Q: What are we starting from?

A: A nanobody against a DUF1885 family protein from Priestia koreensis. Every structure and outcome here is computed; none is measured.

Q: These are the two chains.

Target: MDVEHISYIHLTSTSTQKSITFEELKTWLTYYENLLTKTGQQLNWEYEQTGFPYKVMETESSLYLKGTLPQYYSILLDITVTDETAAIKIALPSKATHGDKGKANELAKFLAKKLKGQLQLFNGRIMSF

Starting nanobody: QVQLVESGGGLVQAGGSLRLSCAASGSTSGLLAQGWYRQAPGKQRELVATIYYNGNTKYADSVKGRFTISRDNAKNTVYLQMNSLKPEDTAVYYCRHILSRGGDLEKYWGQGTQVTVSS

A model of the two together, with the target as the first chain:
Amino acid sequence: MDVEHISYIHLTSTSTQKSITFEELKTWLTYYENLLTKTGQQLNWEYEQTGFPYKVMETESSLYLKGTLPQYYSILLDITVTDETAAIKIALPSKATHGDKGKANELAKFLAKKLKGQLQLFNGRIMSF
Amino acid sequence: QVQLVESGGGLVQAGGSLRLSCAASGSTSGLLAQGWYRQAPGKQRELVATIYYNGNTKYADSVKGRFTISRDNAKNTVYLQMNSLKPEDTAVYYCRHILSRGGDLEKYWGQGTQVTVSS
Repeated sequence: MDVEHISYIHLTSTSTQKSITFEELKTWLTYYENLLTKTGQQLNWEYEQTGFPYKVMETESSLYLKGTLPQYYSILLDITVTDETAAIKIALPSKATHGDKGKANELAKFLAKKLKGQLQLFNGRIMSF
Repeated sequence: QVQLVESGGGLVQAGGSLRLSCAASGSTSGLLAQGWYRQAPGKQRELVATIYYNGNTKYADSVKGRFTISRDNAKNTVYLQMNSLKPEDTAVYYCRHILSRGGDLEKYWGQGTQVTVSS
């Protein structure tokens, strides 16, 4: 699966934690999914399935969001590490839609805020939380 | 705490092959990356190959197509298969593990194993 655009959430010395495990990331994704599903139900029945239009998919050691509506294809998630830092990588495959990019930006900002990470957006712009 | 022990180094003629092993002891819970670095006399230590927790790999340009990193999770061991060896591959090869534990990065090195490629 070809990857076209990448965003990072860098975990720094000022973040809530300097690294993250695969299990922790999975827990955050499940939490986010539940949060948006319940918010959608409370606000509007029509928006229940569009707040988080993905199913969290887990293969052996990979996580991705599989679109549940025609306008959403997939968002890929990964953990990267260098000698100095760890980051959450959010990637859009080449078939990703404009909808996927919008939802990926929302997810990236959510995670960066929760972890007090440094967000590198898909356009390269840096935001700190 | 994790301890890493490399083996499989030695003397080999150019064009030959070696397989390095890195056995880990202790808990490797939270493993993010396993890799091989090398250091030739008078040079800086450089990345050779990395395999990440999800199986993705990365190689230095100088070894692509000749070296293959792999792992056996049941044996807690990572391997470097080195084919078509050249004199410039002569170095001490080090195993490295990177783990996420308690919200921190924990980084470990092995003791190193000498690889010498004769012309």

How does the nanobody sit?

A: Numbering runs sequentially along each chain, without an antibody scheme. The binder's CDR3 follows the target's Lys18–Thr21 loop, hydrogen bonding through Ser100, Gly103 and Asp104. Binder residues Leu32, Tyr52, Tyr53, Ile98 and Leu105 cover a hydrophobic patch formed by the target's Phe22, Ile79 and Val81. Its Tyr53 and Asn54 hydrogen bond to target Asp78, while its Tyr37, Arg96 and Lys107 engage target Asp83.

Q: Changes refer to binder residues, and the best design so far is the template. What does p.Asp104Glu do in CDR3?

A: This candidate scores above the start and becomes the template. Glu104 keeps the backbone hydrogen bond to target Ser19 and adds packing and a salt bridge with target Lys18. The extra methylene probably brings the carboxylate within reach.

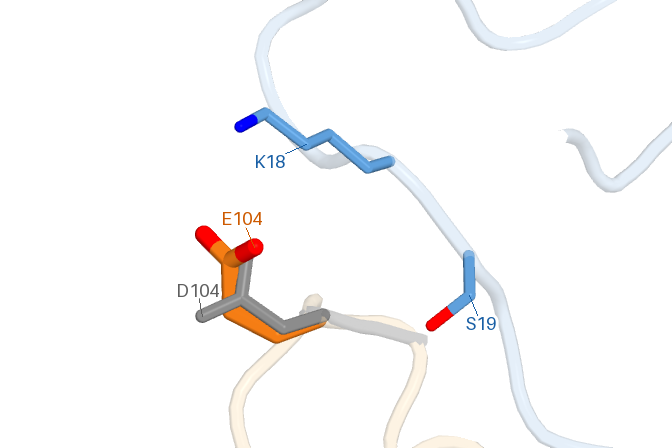
p.Asp104Glu beside target Lys18 and Ser19, with the old side chain gray, the new one orange and the target blue. These views use one predicted model apiece and draw its polar contacts as dashes; a bond that most other predictions lack is treated as absent in the text.

Q: What about p.Tyr52Arg, p.Arg101Gly and p.Gly103Phe together?

A: The predicted effect is strongly negative, and no reliable pose emerges. In the template, Tyr52 rests on target Val81, Arg101 grazes target Ser19, and Gly103 pairs backbone to backbone with target Lys18 and Ser19. Any of the changes could be responsible.

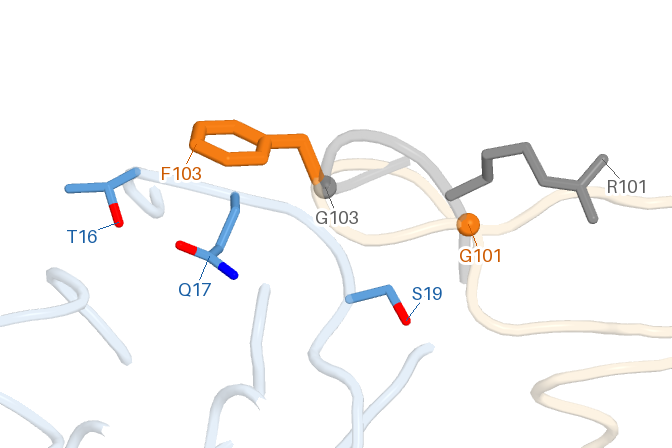
p.Gly103Phe and p.Arg101Gly near target Thr16, Gln17 and Ser19.

Q: And p.Thr28Ile, p.Tyr53Trp and p.Arg101Gln?

A: The modelled interface improves, and all three are carried forward. In CDR2, Trp53 gives up tyrosine's hydrogen bonds to target Asp78 and Ile79, and its packing on Ile79, but lies against the target's Phe22, Ser61 and Ser62. Binder Leu32 also gains contact with Phe22. Position 28 makes no lasting contact and 101 still only brushes Ser19, so the broader ring is a plausible cause, though this candidate cannot isolate it.

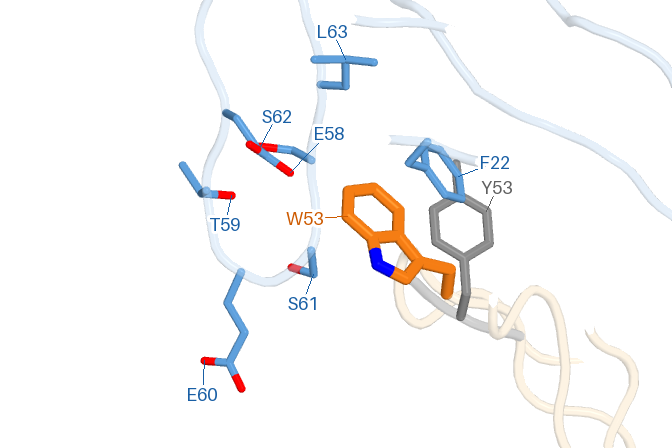
p.Tyr53Trp with target Phe22 and the Glu58–Leu63 stretch.

Q: What happens on reverting with p.Trp53Tyr alone?

A: It scores far below the template, with no dependable placement. Tryptophan matters in this background, perhaps by spanning target Phe22 and the Ser61–Ser62 loop. Earlier designs docked with tyrosine, however, so the contacts do not explain the size of the drop.

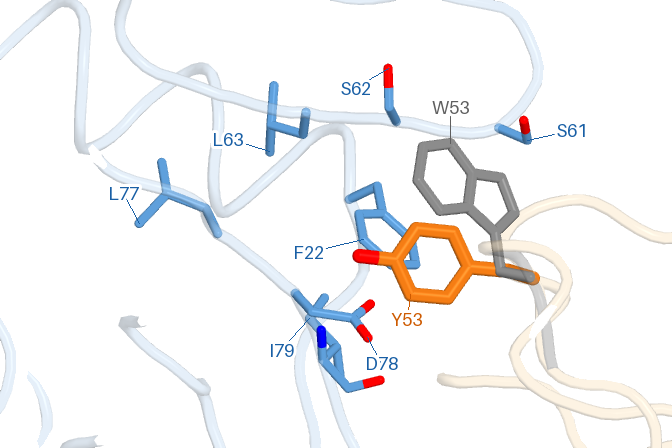
p.Trp53Tyr overlaid on the template's pose, near target Phe22, Ser61, Ser62, Asp78 and Ile79.

Q: How does p.Ser100Tyr fare?

A: The modelled interaction gets much weaker, and the pose becomes uncertain. Ser100 hydrogen bonds to target Ser19 and the Ile20 backbone while nestling against Ile20 and Thr21. Tyrosine's hydroxyl sits at the end of a bulky ring, probably too far out to substitute.

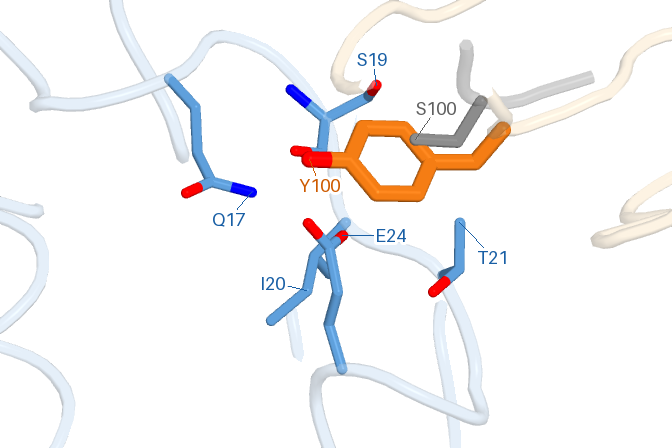
p.Ser100Tyr placed in the template's pose, beside target Ser19, Ile20 and Thr21.

Q: What about p.Gly30Ser in CDR1?

A: The predicted effect is sharply negative, leaving no convincing complex. Gly30 only skims target Thr21, so contacts explain little. The loop may need glycine's backbone freedom, or lack room for a side chain.

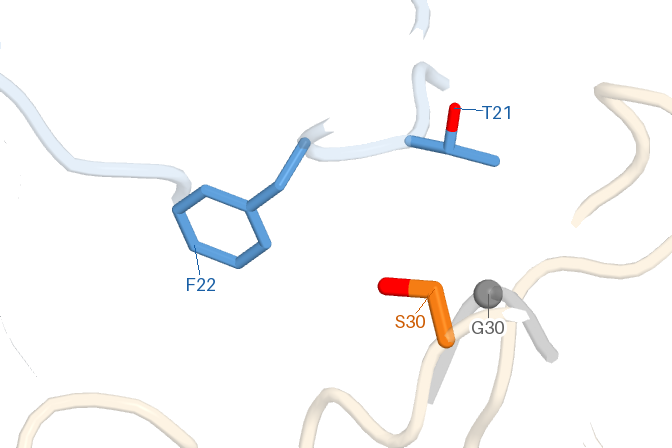
p.Gly30Ser overlaid on the template's pose, near target Thr21 and Phe22.

Q: And p.Leu105Thr in CDR3?

A: The modelled interface deteriorates severely, with no settled pose. Leu105 fits among the target's Ser19, Val81, Glu84, Thr85 and Ala86. Shorter, more polar threonine probably cannot fill that space.

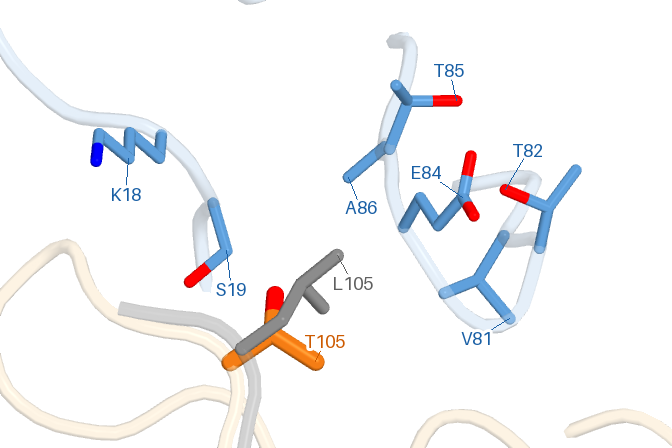
p.Leu105Thr placed in the template's pose, among target Ser19, Val81, Glu84, Thr85 and Ala86.

Q: What comes of p.Gly30Phe, p.Ser100Ile and p.Gly103Pro?

A: The candidate scores far below the template and cannot be placed reliably. Phe30 adds bulk near target Thr21, Ile100 lacks the hydroxyl that bonds to the target loop, and Pro103 has no backbone NH to offer it. Their individual effects cannot be separated.

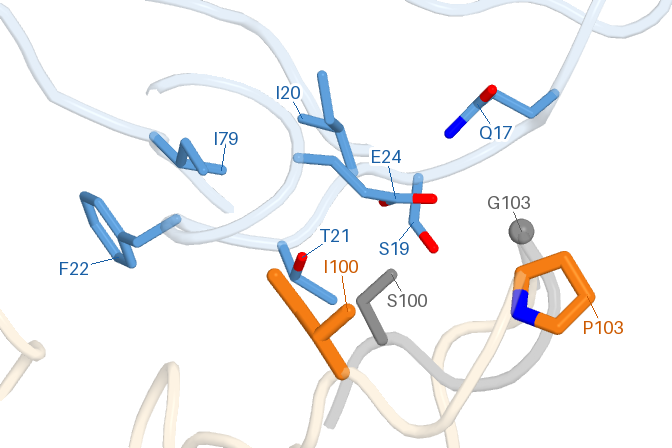
p.Ser100Ile and p.Gly103Pro overlaid on the template's pose, near target Gln17 and Ser19–Phe22.

Q: What does p.Leu105Ala do?

A: The modelled interaction becomes far weaker, again without a trustworthy pose. Alanine is nonpolar but would leave most of leucine's space beside target Val81 and Thr85 empty. Taken with threonine, this suggests that reach matters.

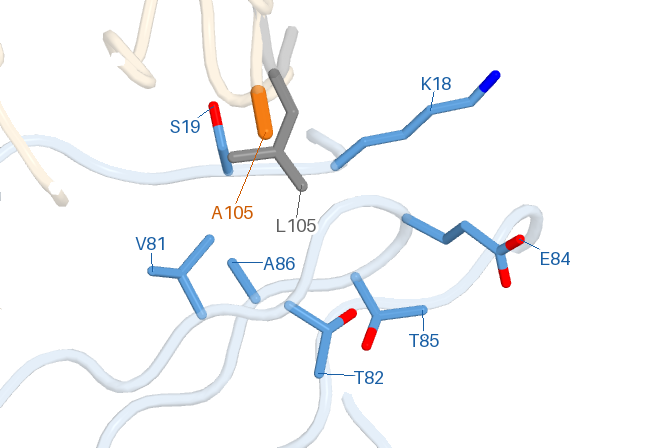
p.Leu105Ala placed in the template's pose, near target Val81, Thr85 and Ala86.

Q: How about p.Tyr52Phe, p.Arg96Leu and p.Leu105Lys?

A: Their predicted effect is heavily negative, and the docking is unresolved. Phe52 retains a ring for target Val81, but Leu96 cannot form the salt bridge with target Asp83, and Lys105 brings charge into leucine's packing site. The latter two seem likelier causes, though neither is isolated.

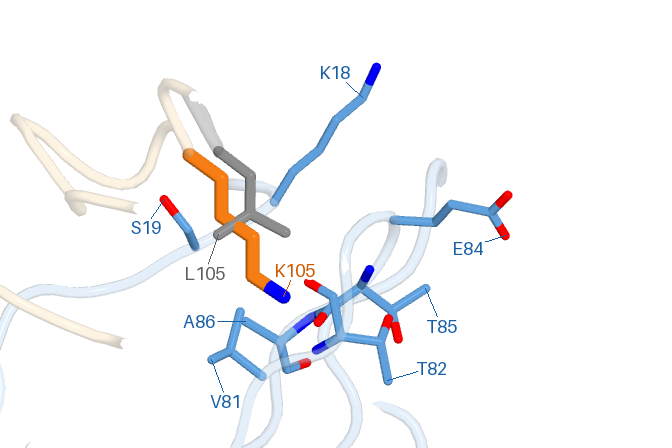
p.Leu105Lys overlaid on the template's pose, near target Val81, Glu84 and Thr85.

Q: And p.Leu32Val in CDR1?

A: The modelled interface deteriorates greatly, leaving no clear binding mode. Leu32 touches the target's helical Phe22 and its strand residues Ile79 and Val81. Valine, one carbon shorter, probably cannot bridge them.

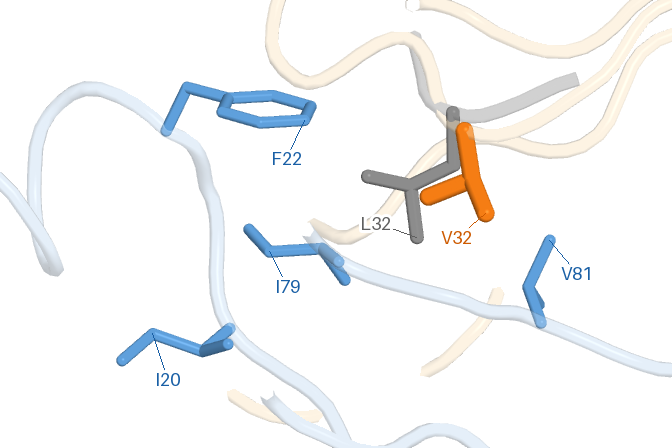
p.Leu32Val placed in the template's pose, facing target Phe22, Ile79 and Val81.

Q: What about p.Gly103Val alone?

A: It scores well below the template, a large drop with no reliable pose. Gly103 pairs with the backbone of target Lys18 and Ser19, and branching so near the main chain may distort that pairing.

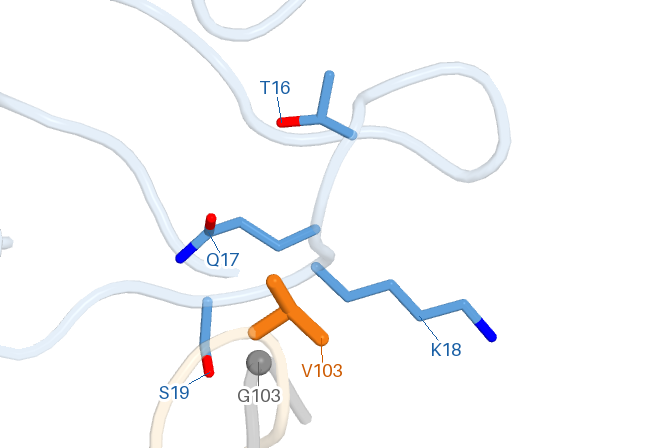
p.Gly103Val overlaid on the template's pose, beside target Thr16–Ser19.

Q: What happens with p.Leu31Tyr, p.Asn54Leu and p.Gly103Arg?

A: The modelled interaction gets weaker, and the pose shifts. Arg103 keeps the backbone pairing, hydrogen bonds to target Gln17 and forms a salt bridge with target Glu24, so glycine is not essential for docking. Leu54 trades the hydrogen bond to target Asp78 for packing on Asp78 and Ser61, while position 31 still has no stable contact.

The binder's Arg96 and Lys107 pick up target Glu84, but its Leu32, Tyr37 and Tyr52 lose target Phe22, Asp83 and Val81, respectively. The gains apparently do not offset the losses.

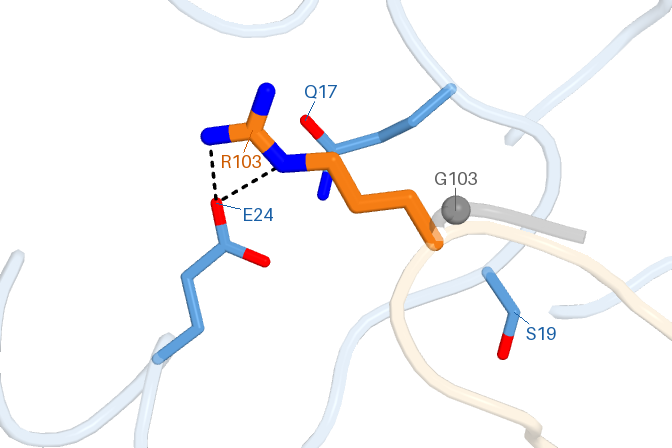
p.Gly103Arg with target Gln17, Ser19 and Glu24.

Q: And p.Ser100Gly?

A: The predicted effect is strongly negative, and the placement is uncertain. Glycine removes the hydroxyl and the side-chain packing against target Ser19–Thr21. With tyrosine also scoring poorly, the site seems to need a short hydrogen-bonding group.

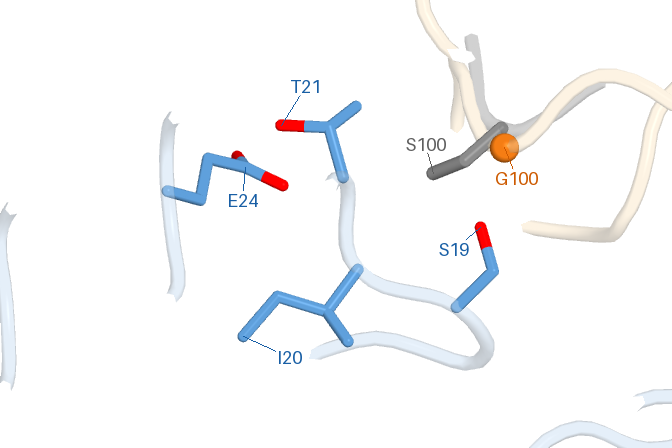
p.Ser100Gly placed in the template's pose, beside target Ser19, Ile20 and Thr21.

Q: How do p.Leu31Ile, p.Arg96Ser and p.Lys107Arg fare?

A: The modelled interface deteriorates drastically, and no firm pose results. Leu31 has no lasting target contact, and Arg107 preserves the charge of a lysine lying against target Asp83. Losing Arg96's salt bridge to that aspartate is the likeliest cause, but remains an inference.

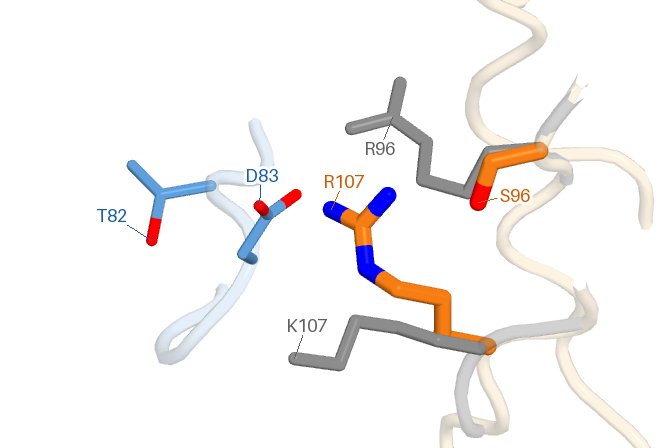
p.Lys107Arg and p.Arg96Ser overlaid on the template's pose, near target Thr82 and Asp83.

Q: What of p.Tyr52Arg, p.Arg96Ile and p.Gly103Asn?

A: This combination scores far below the template, with no credible docking. It puts charge by target Val81, removes the bridge to target Asp83 and adds a side chain beside target Lys18 and Ser19. No change can be singled out.

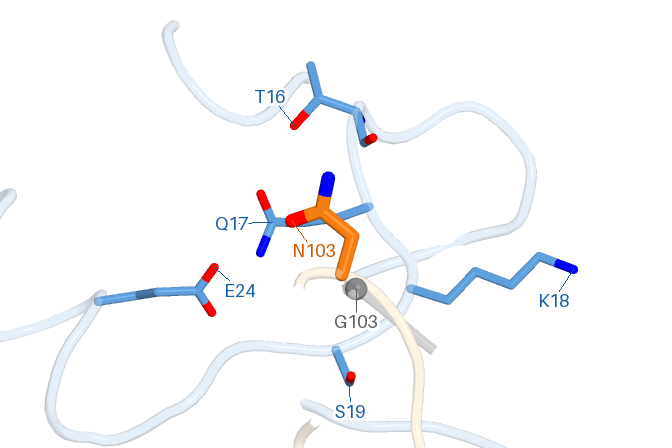
p.Gly103Asn placed in the template's pose, near target Thr16–Ser19 and Glu24.

Q: What does p.Glu106Val do in CDR3?

A: The predicted effect is positive, and this becomes the template. Neither residue touches the target consistently, and binder Ile98 and Leu105 actually lose their packing on target Val81, so contacts do not explain the gain. Valine might steady the loop, or removing a negative charge might suit this acidic target surface.

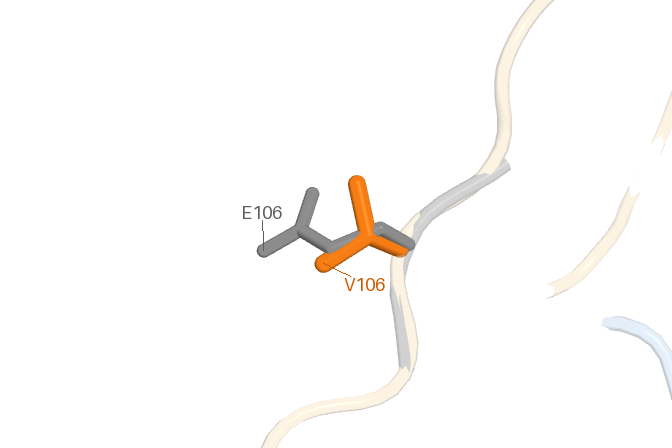
p.Glu106Val, with no target residue close enough to be drawn.

Q: And p.Ala33Leu in CDR1?

A: The modelled interaction gets much weaker. Leu33 packs on target Val81, which alanine only grazes, but neighbouring Leu32 loses target Phe22 and Ile79, and the framework's Asn73 loses a hydrogen bond to target Glu60. The extra bulk may prop the surfaces apart.

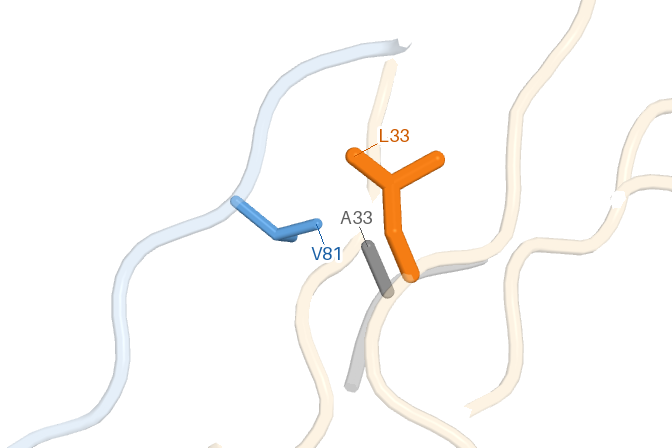
p.Ala33Leu beside target Val81.

Q: Which design comes out best?

A: The one carrying p.Thr28Ile, p.Tyr53Trp, p.Arg101Gln, p.Asp104Glu and p.Glu106Val. It scores far above the start, and its interface is predicted with confidence.

Final nanobody: QVQLVESGGGLVQAGGSLRLSCAASGSISGLLAQGWYRQAPGKQRELVATIYWNGNTKYADSVKGRFTISRDNAKNTVYLQMNSLKPEDTAVYYCRHILSQGGELVKYWGQGTQVTVSS

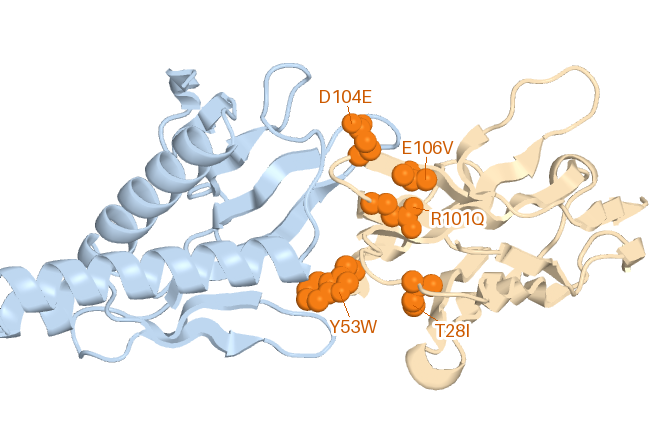
The final complex, with the target pale blue, the binder pale orange and side chains that differ from the start as orange spheres.

Q: So what does this target want from a binder?

A: The predictions favor Leu32 across the target's Phe22, Ile79 and Val81, with Trp53 between Phe22 and the Glu60–Ser62 loop. Along the target's Lys18–Thr21 loop, they favor a small hydroxyl at binder position 100 and backbone pairing through Gly103. Leu105 supplies nonpolar bulk against target Ser19, Glu84 and Thr85. Glutamate is preferred to aspartate at 104, although its Lys18 salt bridge does not persist in the final model, and valine to glutamate at 106.

The best model also keeps Tyr52 on target Val81, Asn54 on target Asp78, and Tyr37, Arg96 and Lys107 around target Asp83, though none of these is tested alone. The predictions argue against shortening Leu32 or Leu105, replacing Trp53 or Ser100, branching at 103, and enlarging Gly30 or Ala33.